# Refining a minibinder against a gamma-glutamylcyclotransferase family protein

The target is a gamma-glutamylcyclotransferase family protein from Alkalicoccobacillus, possibly one domain of it. Its site consists mainly of loops and a short helix, mixing nonpolar and charged side chains.

Target sequence: MPTVFVYGTLLKNESNSHLLAGSVLLDANCYIYGELYDTSLGYPTVCVEMETDQVVWGELYEVRDEVLHKIDALEGYIGDELANDYDRLVINVYRRQAVTKALVYVYPSIKTAHMSLITSGRWRNR

Starting minibinder, 86 residues: LSLFSAAALRRLSEEERFEAFLEYMFRYIDEHVPSSEREKMYEKVERLRERFRAGELTPEEFQRKAAEVFAELRELRRRRYEEEER

Backbone model:
Amino acid sequence: MPTVFVYGTLLKNESNSHLLAGSVLLDANCYIYGELYDTSLGYPTVCVEMETDQVVWGELYEVRDEVLHKIDALEGYIGDELANDYDRLVINVYRRQAVTKALVYVYPSIKTAHMSLITSGRWRNR
Amino acid sequence: LSLFSAAALRRLSEEERFEAFLEYMFRYIDEHVPSSEREKMYEKVERLRERFRAGELTPEEFQRKAAEVFAELRELRRRRYEEEER
Repeated sequence: MPTVFVYGTLLKNESNSHLLAGSVLLDANCYIYGELYDTSLGYPTVCVEMETDQVVWGELYEVRDEVLHKIDALEGYIGDELANDYDRLVINVYRRQAVTKALVYVYPSIKTAHMSLITSGRWRNR
Repeated sequence: LSLFSAAALRRLSEEERFEAFLEYMFRYIDEHVPSSEREKMYEKVERLRERFRAGELTPEEFQRKAAEVFAELRELRRRRYEEEER
């Protein structure tokens, strides 16, 4: 079963959290290294192309392949570089006493050039 | 030459990053937008650039307007992709 790190509208009690109903919550408070940005469209994105001390906080889920396909559709990930909205990468997620590799949806740095940095690293504290 | 790498962008001022994104959008139109829509989208990006350079927009206003224009560009690209894949 794929493991996904979420940091925006898929977080518990956010607008798309229903897509994760019935999935296994592995960690409710974990982080990745990266920069969290406000798209100004009601949702965030993350850029991980830099080395940084900044962190993005989120939740870690284990999901069935059916659920992953629904998340891909939400994020505009088709598996074709010419058509993807978000990219999907495998990255280290840092937990209290473990590091877990997980899928994360990201933007390349140029797509974030006009966006405001969310300095808290937490979508809910923007 | 990648002037828009993550390292390069982090060295730019806010104003310079906004200019970099405007340039990215012009190139995005050339590469990804259907020919029938290009002139309309050039005009939208050019008008945004003109207002930005004239000092008519706060950073927040630029961010929102740029996001809206780019969302339209992505939708046009997505529709083109779907038509070519049928």

The structures here are modelled, so read every effect on binding as a prediction rather than a measurement. Each step alters the best design so far, called the reference, and is judged against it. Only improvements are carried forward.

## Step 1: L3P

Binder Leu3 sits in a loop and has no lasting contact with the target. With proline there, predicted binding is essentially unchanged, and the reference stays. Pro3 finds no steady partner either, which probably explains the indifference.

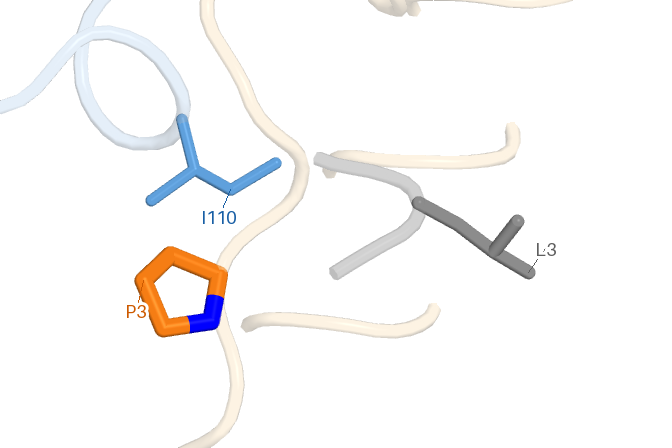
L3P near target Ile110, with the old side chain gray, the new one orange and target residues blue. Dashes in these pictures mark polar contacts in a single prediction; the description keeps to bonds found in a majority of the models.

## Step 2: A67G

In helix 4, binder Ala67 rests against target Leu41. The modelled interaction gets weaker. Gly67 only grazes target Thr39, Leu41 and His114. Losing the methyl group may cost a little packing or helix stability in this design.

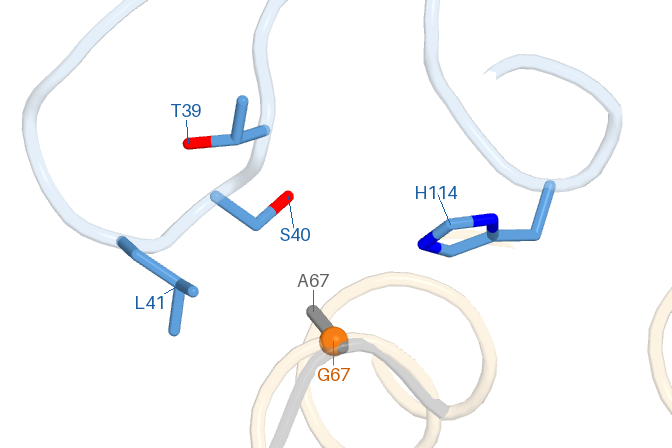
A67G beside target Thr39, Ser40, Leu41 and His114.

## Step 3: Y24Q and Q63S

Binder Tyr24, in helix 2, lies against target Ile110 and Lys111. Binder Gln63, in helix 4, hydrogen-bonds to target Ser116 and the His114 backbone. The pair is predicted to weaken binding greatly, and no reliable binding arrangement emerges. Glutamine lacks tyrosine's broad ring and serine may be too short for those bonds, so either could be responsible.

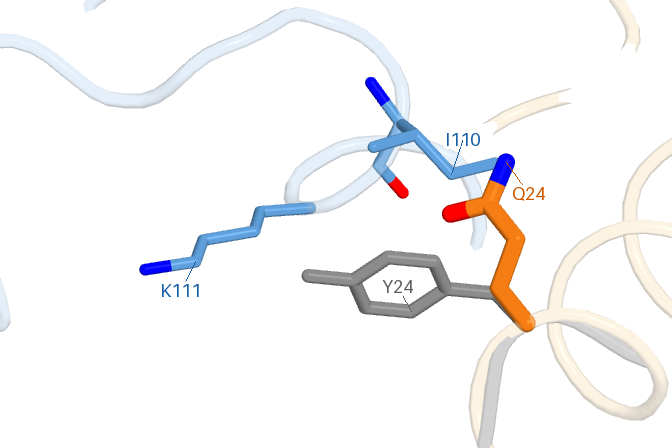
Y24Q overlaid on the reference pose, with target Ile110 and Lys111.

## Step 4: F21Q

Binder Phe21, in helix 2, presses against target Lys111 and His114. The glutamine variant is a far poorer predicted binder and cannot be placed on the target with confidence. This lone change suggests that the lysine's hydrocarbon stem and the histidine ring need a large nonpolar partner.

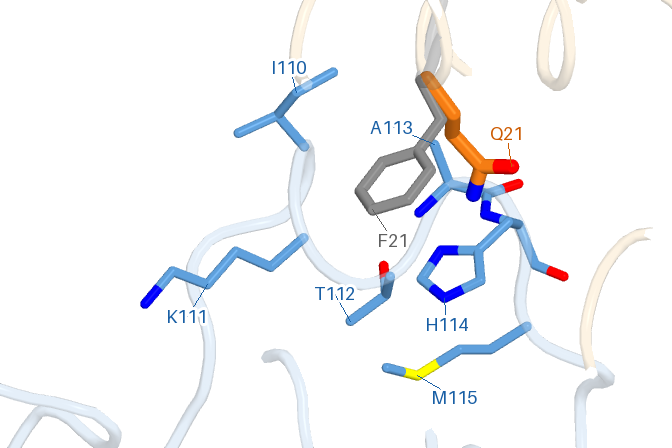
F21Q overlaid on the reference pose, with target Ile110 through Met115.

## Step 5: E68Q, R74Q and R77A

All three positions lie in binder helix 4. Glu68 brushes target Leu41, Arg74 forms a salt bridge with target Asp85 and a hydrogen bond to Tyr107, and Arg77 leans on target Leu82 and bonds to its backbone. The combination is computed to be favorable and becomes the reference.

Gln74 lies against target Asp85 and hydrogen-bonds to its backbone, while binder Arg78 takes over the salt bridge. Gln68 and Ala77 make only glancing contact. Thinning a cluster of arginines may let Arg78 reach the aspartate, though no single change can be credited.

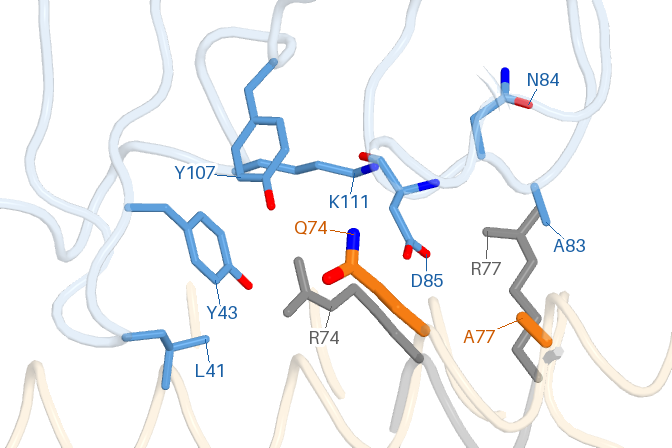
R74Q and R77A, with target residues including Ala83, Asp85 and Tyr107.

## Step 6: A6H and L9V

In binder helix 1, Ala6 touches target Met50 and bonds through its backbone to Ser109, while Leu9 sits against target Ser109 and Ile110. The modelled interaction gets much weaker.

His6 hydrogen-bonds to target Glu35 and contacts Met50 and Ser109. Val9 meets target Ala113 instead of leucine's partners, and binder Gln74 loses its bond to the target backbone. That distant loss suggests the altered side-chain sizes shift the whole binder.

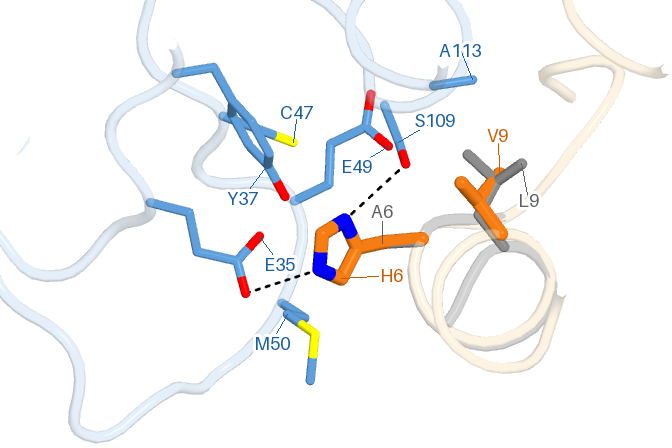
A6H and L9V, with target residues including Glu35, Met50, Ser109 and Ala113.

## Step 7: L3S and Y24E

In the current reference, binder Leu3 contacts target Ile110, and binder Tyr24 covers both Ile110 and Lys111. This variant is expected to be a weaker binder. Ser3 has no stable contact, and Glu24 keeps only Ile110, forming no salt bridge with the lysine. Reduced nonpolar cover over the target helix is a plausible cause.

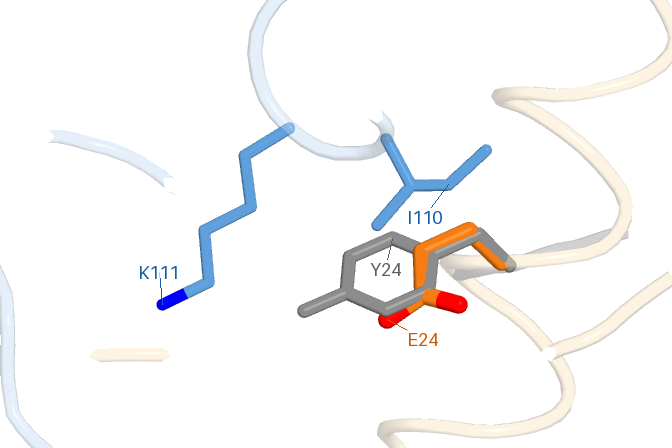
Y24E beside target Ile110 and Lys111.

## Step 8: Y24R and A77M

Binder Tyr24 lies over target Ile110 and Lys111, while binder Ala77 just reaches target Ala83. Together the changes are computed to be strongly unfavorable, leaving no dependable model of the complex. Arginine may be repelled by Lys111 or simply be a poor substitute for the ring, but the methionine could also contribute.

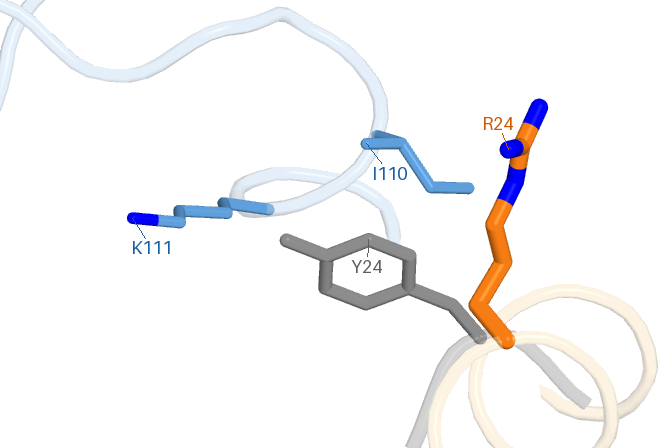
Y24R overlaid on the reference pose, with target Ile110 and Lys111.

## Step 9: A7L, R10A and F62P

In binder helix 1, Ala7 skims target Met50, and Arg10 rests on that methionine while forming a salt bridge with target Glu35. Binder Phe62, in helix 4, lightly touches target His114. The trio is predicted to weaken binding sharply, and the binder's placement becomes uncertain. Alanine cannot keep the salt bridge and proline tends to break helices, making both reasonable suspects.

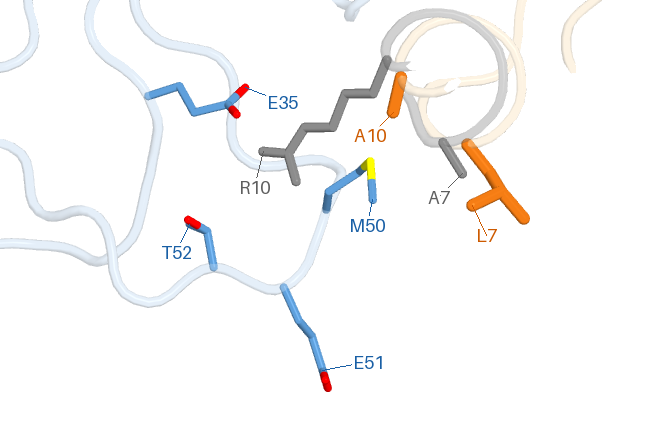
R10A and A7L near target Glu35, Met50, Glu51 and Thr52.

## Step 10: A67G

Binder Ala67 still sits against target Leu41, now in a helix carrying the step 5 changes. Predicted binding stays about level, so the reference keeps alanine. Gly67 makes faint contact with target Leu41 and His114. The contacts do not explain the difference from step 2.

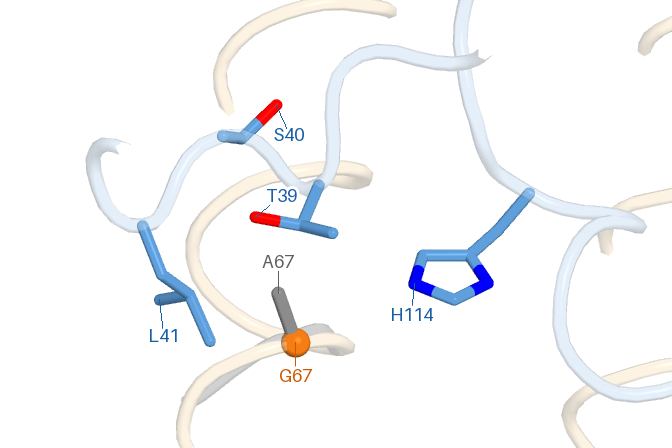
A67G with target Thr39, Ser40, Leu41 and His114.

## Step 11: L9A and F21Y

Binder Leu9 contacts target Ser109 and Ile110, and binder Phe21 contacts target Lys111 and His114. The result is a much poorer predicted binder with no trustworthy pose. Alanine may leave a gap, or tyrosine's hydroxyl may fit badly against the target. The pair cannot separate these effects.

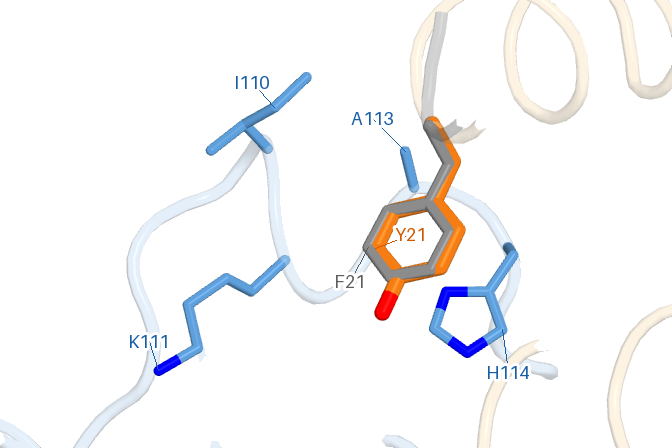
F21Y near target Ile110, Lys111, Ala113 and His114.

## Step 12: A7E and V69I

Binder Ala7 hardly reaches target Met50, and binder Val69, in helix 4, has no consistent target contact. The modelled interaction gets stronger, and both changes enter the reference. Glu7 now lies against Met50, probably using its longer hydrocarbon stem. Ile69 stays off the interface but may help indirectly, since isoleucine suits helices somewhat better than valine.

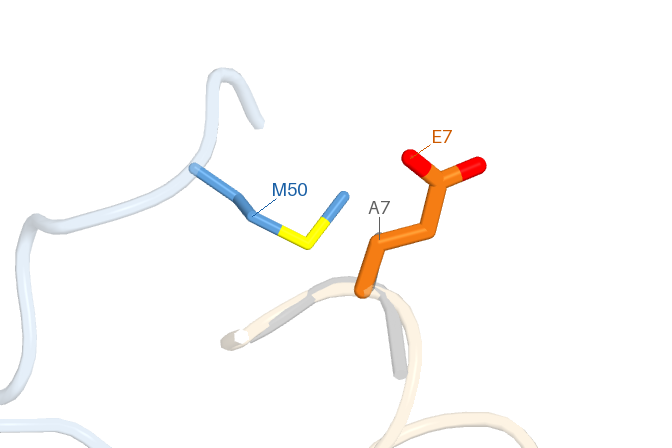
A7E beside target Met50.

## Step 13: F18S and Q74R

Binder Phe18, in helix 2, leans on target His114, while binder Gln74 touches target Asp85 and bonds to its backbone. The variant is expected to be a far weaker binder, and its position on the target is unresolved. Because the starting design accommodates Arg74, losing the Phe18 ring is the likelier cause, though it is not tested alone.

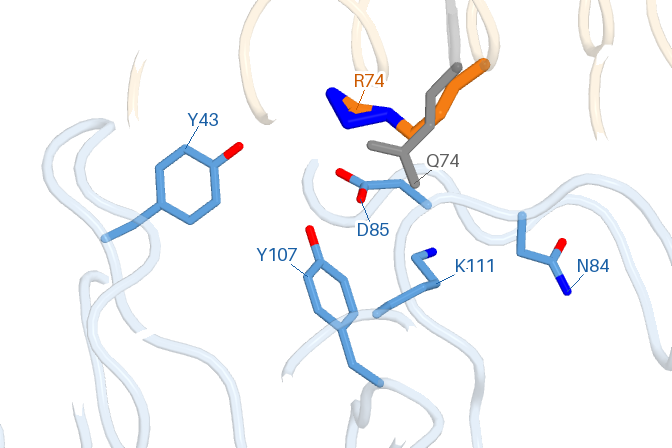
Q74R with target Tyr43, Asn84, Asp85, Tyr107 and Lys111.

## Step 14: L9H and R64Q

Binder Leu9 nestles against target Ser109 and Ile110, and binder Arg64, in helix 4, grazes target Ser40. The pair is computed to be highly unfavorable.

Gln64 gains a hydrogen bond to the Ser40 backbone, while His9 meets target Ala113 instead of leucine's partners. Contacts also shift at binder Phe21, His32 and Gln74. Valine, alanine and histidine may all lack the shape that position 9 needs, although each comes with a second change.

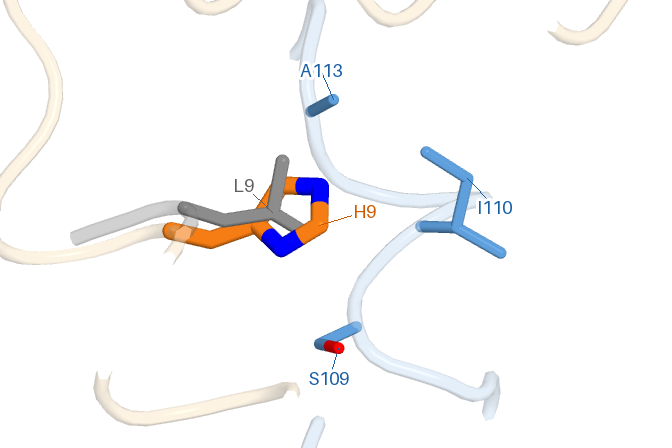
L9H near target Ser109, Ile110 and Ala113.

## Step 15: A67G and E82L

Binder Ala67 contacts target Leu41, while binder Glu82, farther along helix 4, has no regular target partner. This combination is predicted to strengthen binding and becomes the reference.

Gly67 only brushes target Leu41 and His114, and the new leucine stays off the interface. Elsewhere, binder Phe21 gains contact with target Ala113, and binder His32 loses target Ala83. Since A67G alone brings no gain in earlier references, E82L or the combination may matter, but the contacts leave the reason unclear.

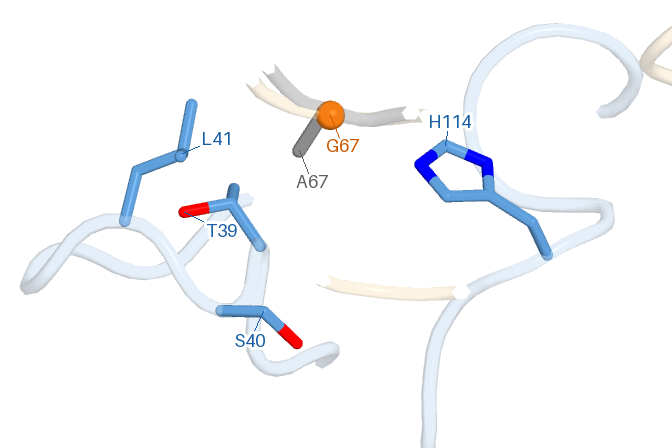
A67G alongside target Thr39, Ser40, Leu41 and His114.

## Step 16: A20V

Binder Ala20, in helix 2, makes marginal contact with target Ile110. The valine variant is a better predicted binder and is kept.

Val20 still only skims Ile110. Binder Leu9 trades target Ile110 for Ala113, binder Ser2 leaves Ile110, and binder Ala66 leaves target His114. The extra bulk may reseat the helices, though these contacts offer no clear explanation for the gain.

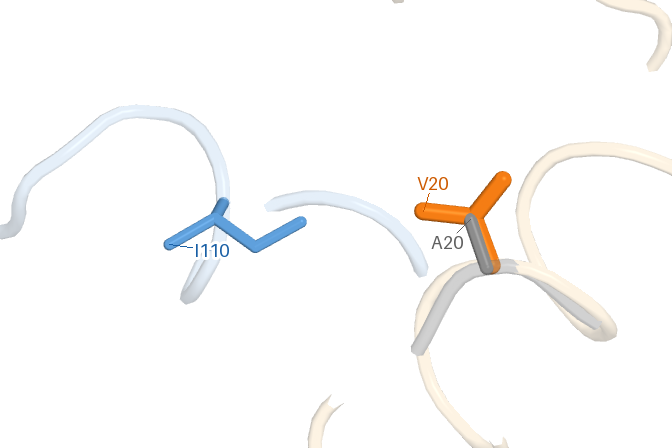
A20V beside target Ile110.

## The resulting design

The step 16 design is the best overall and a far better predicted binder than the start, with a confidently modelled interface. It carries A7E, A20V, A67G, E68Q, V69I, R74Q, R77A and E82L.

Final sequence: LSLFSAEALRRLSEEERFEVFLEYMFRYIDEHVPSSEREKMYEKVERLRERFRAGELTPEEFQRKAGQIFAELQELARRRYLEEER

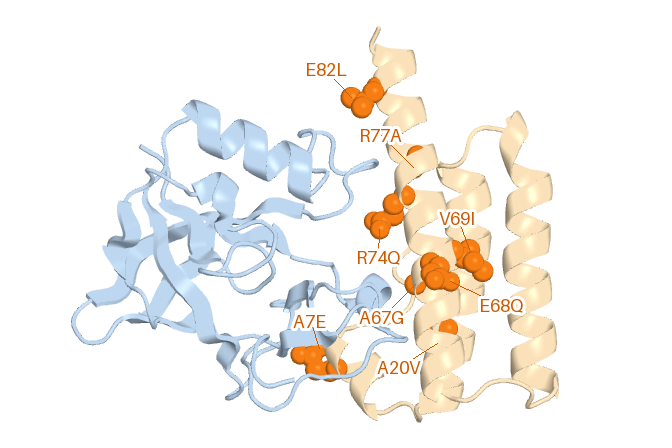
The final complex, with the target pale blue, the binder pale orange and side chains that differ from the start as orange spheres.

## What this target wants

The predictions favor an aromatic core against the target's Ile110 to His114 stretch. Binder Phe18 meets His114, Phe21 spans Lys111, Ala113 and His114, Tyr24 covers Ile110 and Lys111, and Phe70 flanks Lys111. The evidence is most direct for Phe21. Beside this core, leucine appears to suit binder position 9, while binder Arg17 and Gln63 supply long polar side chains that hydrogen-bond to the target backbone.

At the edges, the favored design pairs binder Arg10 with target Glu35, surrounds target Met50 with binder Ala6, Glu7 and Arg10, and engages target Asp85 through binder Gln74 and Arg78. Binder Tyr81 covers target Leu82 and Ala83.

The predictions argue against polar or charged replacements for the core rings. More tentatively, they disfavor replacing binder Leu9, removing Arg10 or putting proline in helix 4. Modelled gains come from changes around an intact core, and a new hydrogen bond is no guarantee of one.